Researcher: The target is the Single Cache domain-containing protein from Burkholderiales, and the binder is a 72-residue minibinder.
Target sequence: MKRTVLKLTAGLAFGLMFAGSAVAADSGTKPEAIALAKKAAAMYAAQGQEKTYAEINNKNGQFIDRDMYVFVLNTAGNVTAHGANHNLIGKPLLNLKDADGKLFAQELIAVIKSGKSGWVDYKWPNPVTKQIEAKTTYVEPAGDIGFAVGIYK
Starting binder, our first template: STLLEDLPPAERRRQERLMREFYETTREWARRVKAGELAEERGSTLPLSEIPLSEQDRADIVQLTEDAMAAF

Co-folded model of the target and the binder:
Amino acid sequence: MKRTVLKLTAGLAFGLMFAGSAVAADSGTKPEAIALAKKAAAMYAAQGQEKTYAEINNKNGQFIDRDMYVFVLNTAGNVTAHGANHNLIGKPLLNLKDADGKLFAQELIAVIKSGKSGWVDYKWPNPVTKQIEAKTTYVEPAGDIGFAVGIYK
Amino acid sequence: STLLEDLPPAERRRQERLMREFYETTREWARRVKAGELAEERGSTLPLSEIPLSEQDRADIVQLTEDAMAAF
Repeated sequence: MKRTVLKLTAGLAFGLMFAGSAVAADSGTKPEAIALAKKAAAMYAAQGQEKTYAEINNKNGQFIDRDMYVFVLNTAGNVTAHGANHNLIGKPLLNLKDADGKLFAQELIAVIKSGKSGWVDYKWPNPVTKQIEAKTTYVEPAGDIGFAVGIYK
Repeated sequence: STLLEDLPPAERRRQERLMREFYETTREWARRVKAGELAEERGSTLPLSEIPLSEQDRADIVQLTEDAMAAF
């Protein structure tokens, strides 16, 4: 019976390791990324570019949530708003390769041009862990721009 | 909170390689943007004419790279 109590205690310690599921709450999910990108697109349609981009760029705003952030790319490959790294705003990403040599912005542009939402996989810094991680990015097209939100795996 | 320091040695080594590769590709991108060699058209690395990098553009690109390297 004491071993059964130790197993229950180990289960509580395992439950404390599952309180690391609360640490995993620092990690966005695919449904959450879709919702955040659609929220940005809806604000853009309702309130216009200036207000939407200002809110996307607001590091304490509604478009930053744990390790998720919104960025905006146009079909020319230029970043027009970025929640995590303002130094990217106005920069041409078309020729940027990820850590694996992937020209990922060209795939993001292809999704925007298709007019259909989609996912693009690449390696990118995680703003929370500060590591280069596998990222999958949801793109919500809106004409010649896309609202993009990635999750890390 | 500092996930790199918590990683097993093999995984830390993998992160260091990824960060070096990201730094190298970002540095090459910055050089090409400075030289006006962006491939804006047709999704290949074709020369762009002549948008020179300002000193601020270079600092911005270095900051992106340094953010990635800060996990070392």
The structures and effects we discuss are all computed: likely, but unverified, predictions from a structural model.

Researcher: The first change is L18F, on the binder's first helix. What does a larger, aromatic side chain do there?

Modeller: L18F is predicted to impair binding, so the template stays as it is. In the template, the binder's Leu18 rests on the target's Ile132. With Phe18, the model can no longer place the binder with confidence, so there are no new contacts to read. Perhaps the bulkier ring fits poorly in this spot.

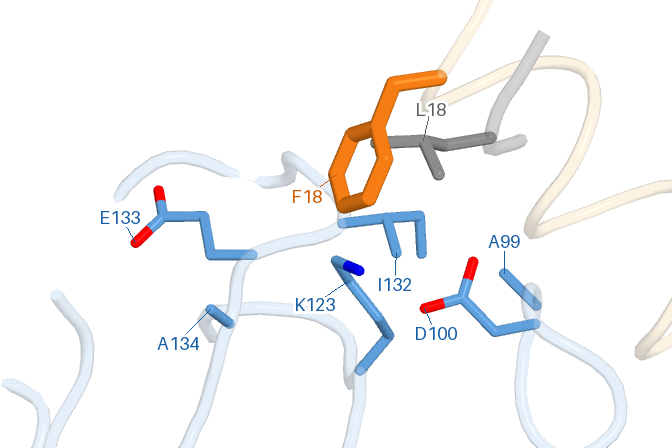
L18F, with the old side chain in gray, the new one in orange and the target's Ala99, Asp100, Lys123, Ile132, Glu133 and Ala134 in blue, the variant being laid onto the earlier pose. Only one of the repeated predictions is pictured each time, with dashes for its possible hydrogen bonds; the discussion ignores those that don't recur across predictions.

Researcher: Next is L3S, in the loop at the start of the binder. Does a small polar residue serve as well as leucine?

Modeller: About as well: the predicted effect is close to nil, and the template is kept. Leu3 sits against the target's Thr129, and Ser3 has no lasting contact with the target. The pose also shifts, with the binder's Trp29 gaining contact with Pro92 while its Asp60 loses Lys91. The leucine's contact is probably a minor one at the edge.

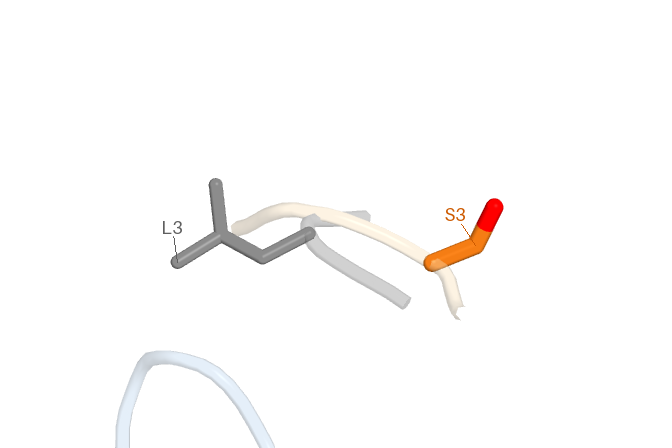
L3S, with the old binder laid onto the new pose and no target residue close enough to be drawn.

Researcher: What about T26Q, in the middle of the first helix?

Modeller: The predicted effect is negative, and the change is dropped. Thr26 only grazes the target's Leu96. Once glutamine replaces it, the model loses its confident placement of the binder. Glutamine is longer than threonine, so limited room is a possible reason.

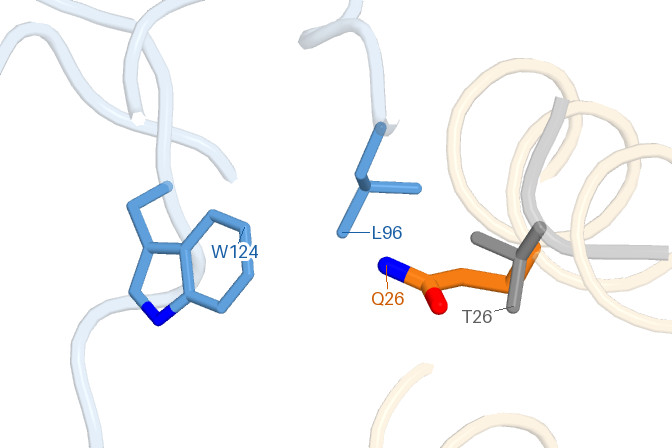
T26Q, with the target's Leu96 and Trp124.

Researcher: Further along the same helix, R32D swaps a positive side chain for a negative one. How does it fare?

Modeller: It is predicted to improve binding by a large margin, and R32D joins the template. The contacts don't fully explain this, since neither Arg32 nor Asp32 has a lasting contact with the target. The pose shifts: the binder's Met19 moves from Gln131 to Ile132, and Phe22 gains Asp98 and Ala99. Trp29 loses Leu93, and Asp60 loses Lys91. One tentative reason is charge, as this side of the target carries lysines such as Lys91 and Lys97.

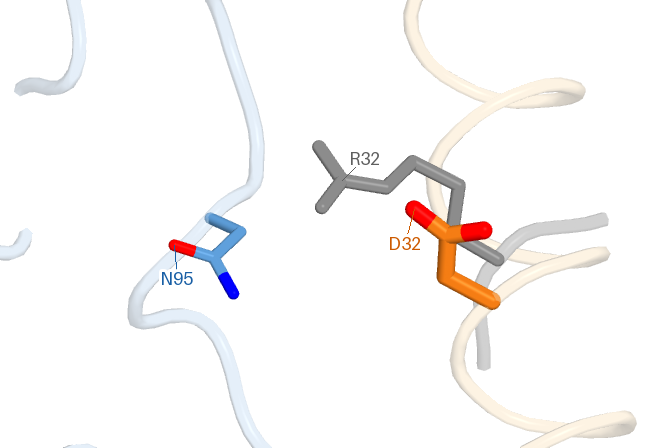
R32D, with the target's Asn95.

Researcher: Position 18 again, on the new template: L18R. Can a long, charged side chain work there?

Modeller: Yes, L18R is predicted to improve binding, and it too is carried forward. Leu18 touches the target's Ala99 and Ile132. Arg18 keeps Ile132 and adds a salt bridge with Asp100. The pose shifts as well: the binder's Leu4 gains a backbone-to-backbone hydrogen bond with Thr129 and contacts with Lys130 and Gln131, while Gln15 and Thr25 lose hydrogen bonds to the target's backbone. A long, polar chain may suit a spot that mixes greasy Ile132 with charged neighbours.

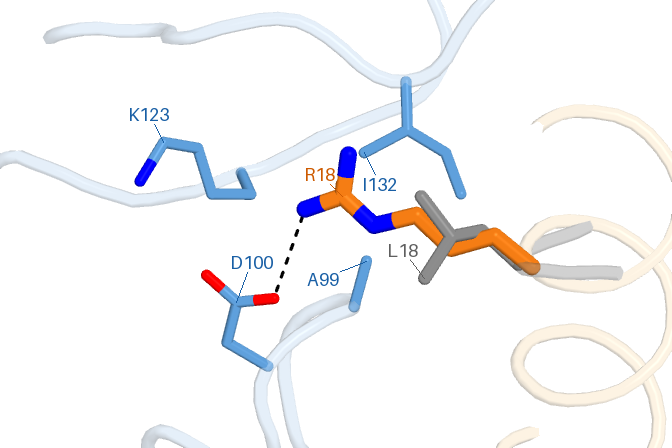
L18R, with the old binder laid onto the new pose and the target's Ala99, Asp100, Lys123 and Ile132 shown.

Researcher: The template now has Asp32 and Arg18. Does L3M, back in the opening loop, add anything?

Modeller: Little changes in the prediction, and the template stays. Leu3 now only brushes the target's Val128, Thr129 and Gln131, whereas Met3 rests more firmly on Val128 and Thr129. Elsewhere, the binder's Phe72 loses contact with Phe104. The extra greasy contact at position 3 seems to count for little.

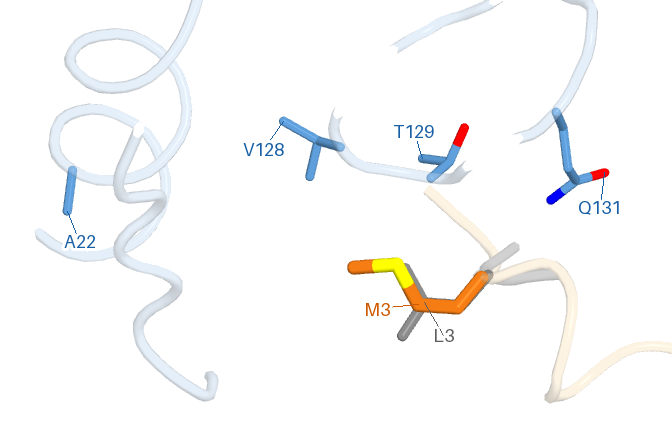
L3M, with the target's Ala22, Val128, Thr129 and Gln131.

Researcher: On the second helix, E66A cuts a charged side chain down to a methyl group. Is the glutamate needed?

Modeller: Apparently not, as predicted binding is about the same. The template keeps Glu66, which lies against the target's Leu8. Ala66 loses that contact at no visible cost. A charged residue beside a greasy leucine is probably a weak partnership anyway.

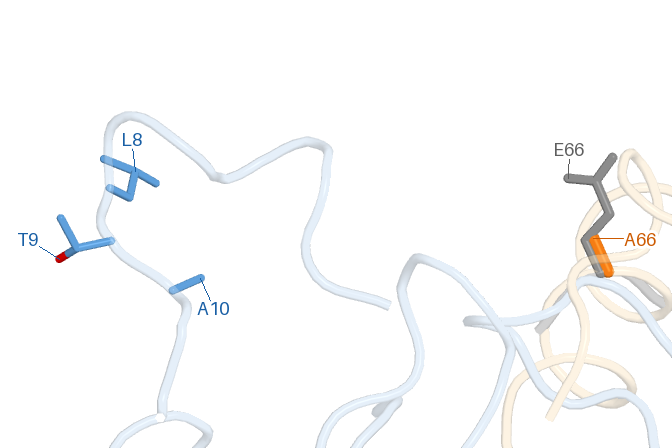
E66A, with the target's Leu8, Thr9 and Ala10.

Researcher: And T2V, in the opening loop?

Modeller: T2V is predicted to be roughly neutral, and it is not adopted. The residue's backbone makes a hydrogen bond to the target's Gln131, and it does so with either side chain. The binder's Phe72 again loses Phe104. Since the main contact here belongs to the backbone, the side chain may matter little.

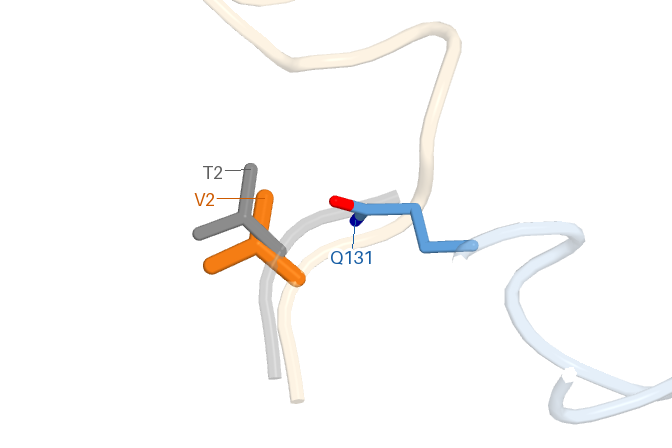
T2V, with the target's Gln131.

Researcher: Phe22 faces the target from the first helix. What happens with F22L, which trades the ring for a smaller greasy side chain?

Modeller: Predicted binding barely moves, so the template holds. Leu22 touches the same five target residues as Phe22: Asp98, Ala99, Trp124, Pro125 and Ile132. Nearby, the binder's Gln15 regains contact with Gln131 and a hydrogen bond to the backbone of Ile132, while Thr25 loses Lys97. The site seems to need a greasy side chain more than an aromatic one.

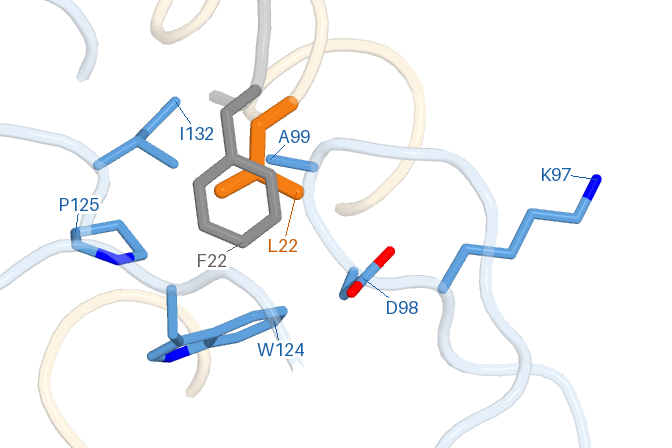
F22L, with the target's Lys97, Asp98, Ala99, Trp124, Pro125 and Ile132.

Researcher: S1N alters the very first residue. Does the end of the chain matter?

Modeller: Not noticeably: the predicted effect is about neutral, and Ser1 is retained. Ser1 lightly touches the target's Thr129 and Glu133, and Asn1 settles against Thr129. Meanwhile the binder's Arg18 comes close to Lys123, which has the same charge. A small gain at the chain's end may simply be too slight to register.

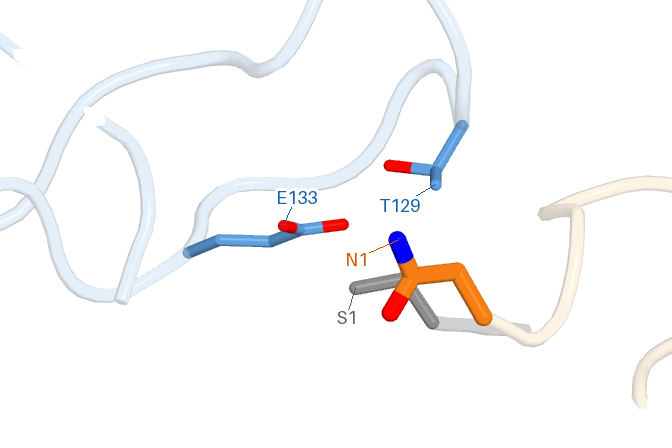
S1N, with the target's Thr129 and Glu133.

Researcher: R18Q keeps a long, polar side chain but removes the charge. Is the salt bridge essential?

Modeller: It doesn't appear to be, because R18Q is predicted to bind about as well as the template, which keeps Arg18. Gln18 gives up the salt bridge with the target's Asp100 but still rests on Ile132. The binder's Gln15 regains Gln131 and the hydrogen bond to the backbone of Ile132, while Phe72 loses Phe104. Length and polarity may therefore matter more here than a full charge.

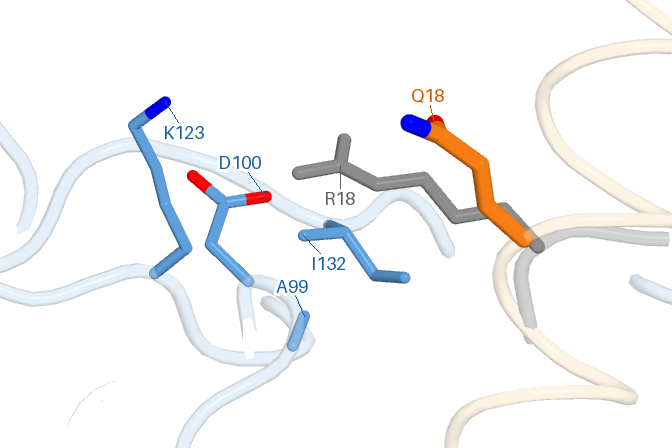
R18Q, with the target's Ala99, Asp100, Lys123 and Ile132.

Researcher: Now E5Q, which neutralises an acid in the opening loop.

Modeller: There is no clear predicted effect, and the template is unchanged. Neither Glu5 nor Gln5 has a lasting contact with the target. The only loss is again between the binder's Phe72 and Phe104. A side chain this far out of the interface would be expected to have little say.

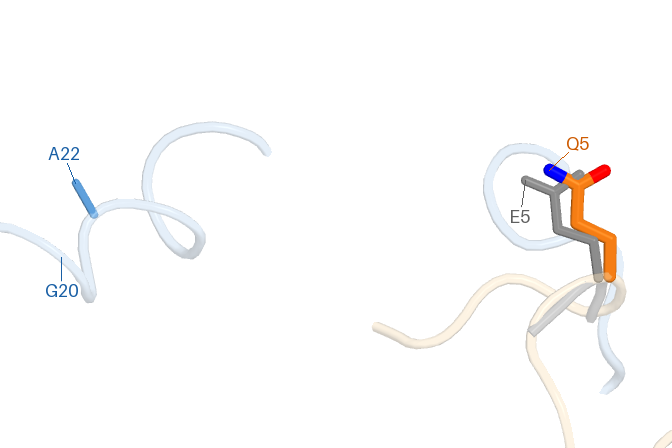
E5Q, with the target's Gly20 and Ala22.

Researcher: E5D keeps the charge at that position and shortens the side chain. Is that any different?

Modeller: No, this step also leaves predicted binding about level, and Glu5 stays. Asp5, like Glu5, makes no lasting contact with the target, and no other contact changes. Position 5 looks indifferent to both charge and length.

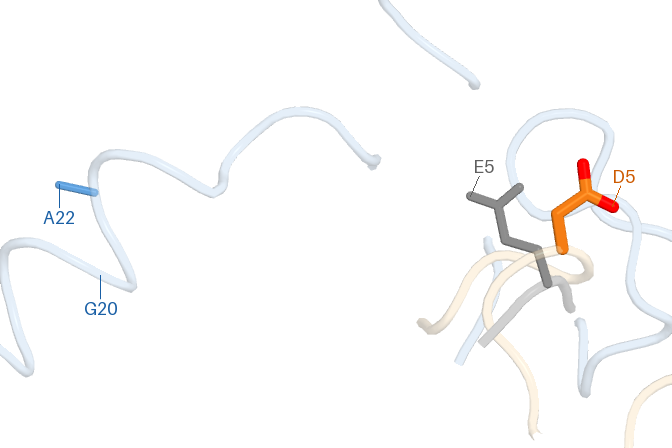
E5D, with the target's Gly20 and Ala22.

Researcher: Asp67 sits on the second helix. What does D67R, a full reversal of charge, do?

Modeller: D67R is predicted to impair binding severely, and it is rejected. Asp67 forms hydrogen bonds with the target's Asn85 and Asn87 and also lies against Asn85 and Leu88. With Arg67, the model has no confident placement for the binder. The long, positive side chain probably cannot stand in for a short acid here.

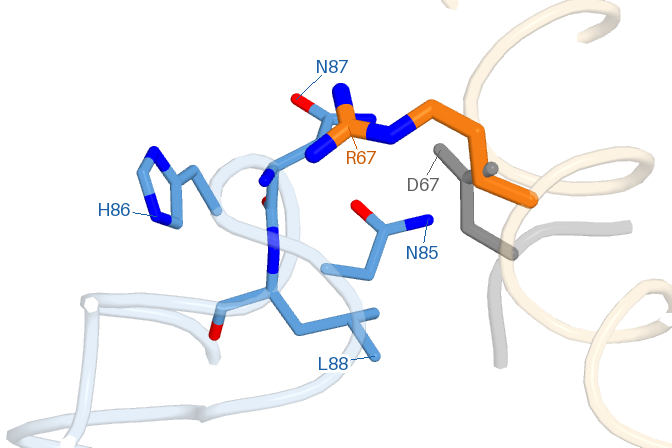
D67R, with the variant laid onto the earlier pose and the target's Asn85, His86, Asn87 and Leu88 shown.

Researcher: L3V tries a branched, greasy residue in the opening loop. Does shape help at position 3?

Modeller: The prediction shows no real difference, and Leu3 remains. Val3 rests on the target's Thr129, where Leu3 only skims Val128, Thr129 and Gln131. Phe72 of the binder loses Phe104 once more. As with serine and methionine, the choice of side chain here seems to matter little.

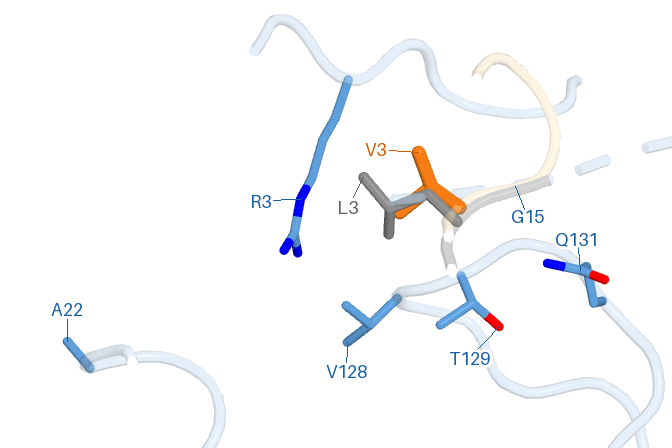
L3V, with the target's Arg3, Gly15, Ala22, Val128, Thr129 and Gln131.

Researcher: Would a large aromatic at position 66, E66F, make more of the target's Leu8?

Modeller: It doesn't: predicted binding is about the same, and the template keeps Glu66. Phe66 has no lasting contact with the target, so even the touch on Leu8 is gone. Together with the alanine result, this suggests that position 66 contributes little.

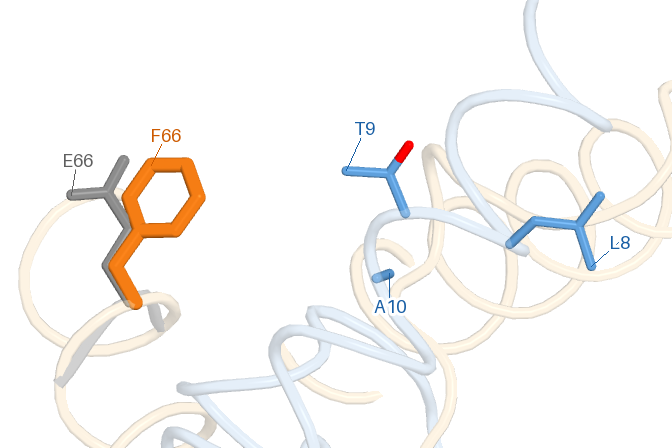
E66F, with the target's Leu8, Thr9 and Ala10.

Researcher: Phe72, the binder's last residue, touches many target residues. What does F72V cost?

Modeller: Surprisingly little, as the predicted effect is near zero; even so, Phe72 is kept. Phe72 lies against Phe71, Val79, His82, Leu88, Leu93, Leu96, Phe104 and Trp124 of the target. Val72 keeps only Leu96, Phe104 and Trp124. The residue's backbone hydrogen bonds to Tyr69, Tyr122 and Lys135 all survive, which may be why the smaller side chain is tolerated.

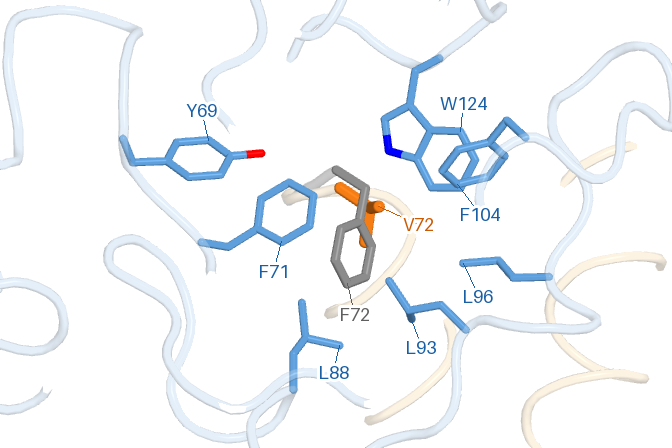
F72V, with the target's Tyr69, Phe71, Leu88, Leu93, Leu96, Phe104 and Trp124.

Researcher: And D67E, which keeps the acid at position 67 but lengthens it?

Modeller: D67E is predicted to be about even with the template, which is left with Asp67. Glu67 keeps the hydrogen bond with the target's Asn87 but loses the one with Asn85, though it still touches both. The binder's Ala68 loses its backbone hydrogen bond to Trp124, and Arg18 nears Lys123. Keeping an acid may be what preserves the site.

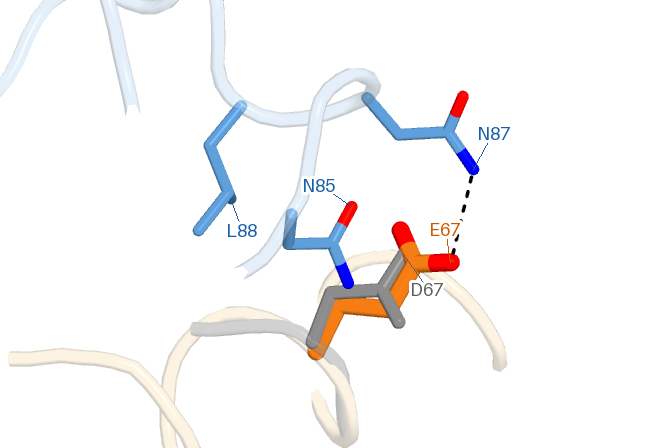
D67E, with the target's Asn85, Asn87 and Leu88.

Researcher: Which design comes out best overall?

Modeller: The template with R32D and L18R, which is predicted to bind far better than the starting design.
Best design: STLLEDLPPAERRRQERRMREFYETTREWARDVKAGELAEERGSTLPLSEIPLSEQDRADIVQLTEDAMAAF

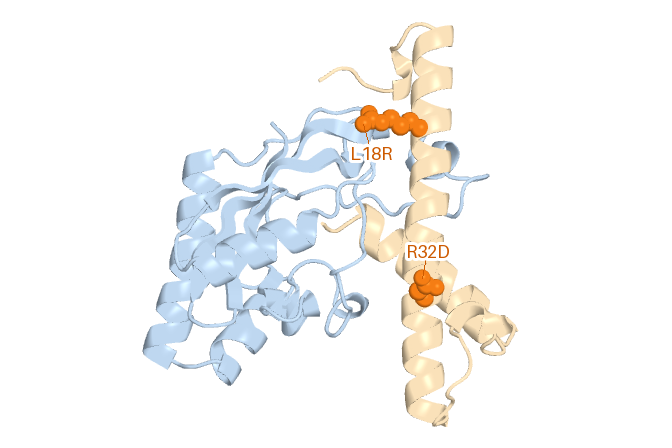
The whole complex, with the target in pale blue, the binder in pale orange and the side chains that differ from the start as orange spheres.

Researcher: So what does this target want from a binder?

Modeller: The predictions favor a first helix with a greasy face. Position 22 should be greasy, Phe or Leu, against Ala99, Trp124, Pro125 and Ile132 of the target. Position 18 favors a long, polar side chain, Arg or Gln, over leucine; phenylalanine did worse there, though only on the starting template. Position 26 is best left as threonine, since glutamine was predicted to hurt, again on that first template. At position 32, Asp is strongly favored over Arg, for reasons the contacts leave open.

On the second helix, position 67 needs an acid, Asp or Glu, near Asn85 and Asn87, and arginine is the change most clearly to avoid. At the end of the chain, the backbone of residue 72 bonds to the target, and either Phe or Val is accepted. Trp29 and Met19 also make contacts in the best design, but no step tests them.

Positions 1, 2, 3, 5 and 66 tolerate every change tried, so they offer freedom rather than likely gains. More contact alone is a poor guide: Met3 adds some and Val72 loses many, yet neither shifts the prediction much.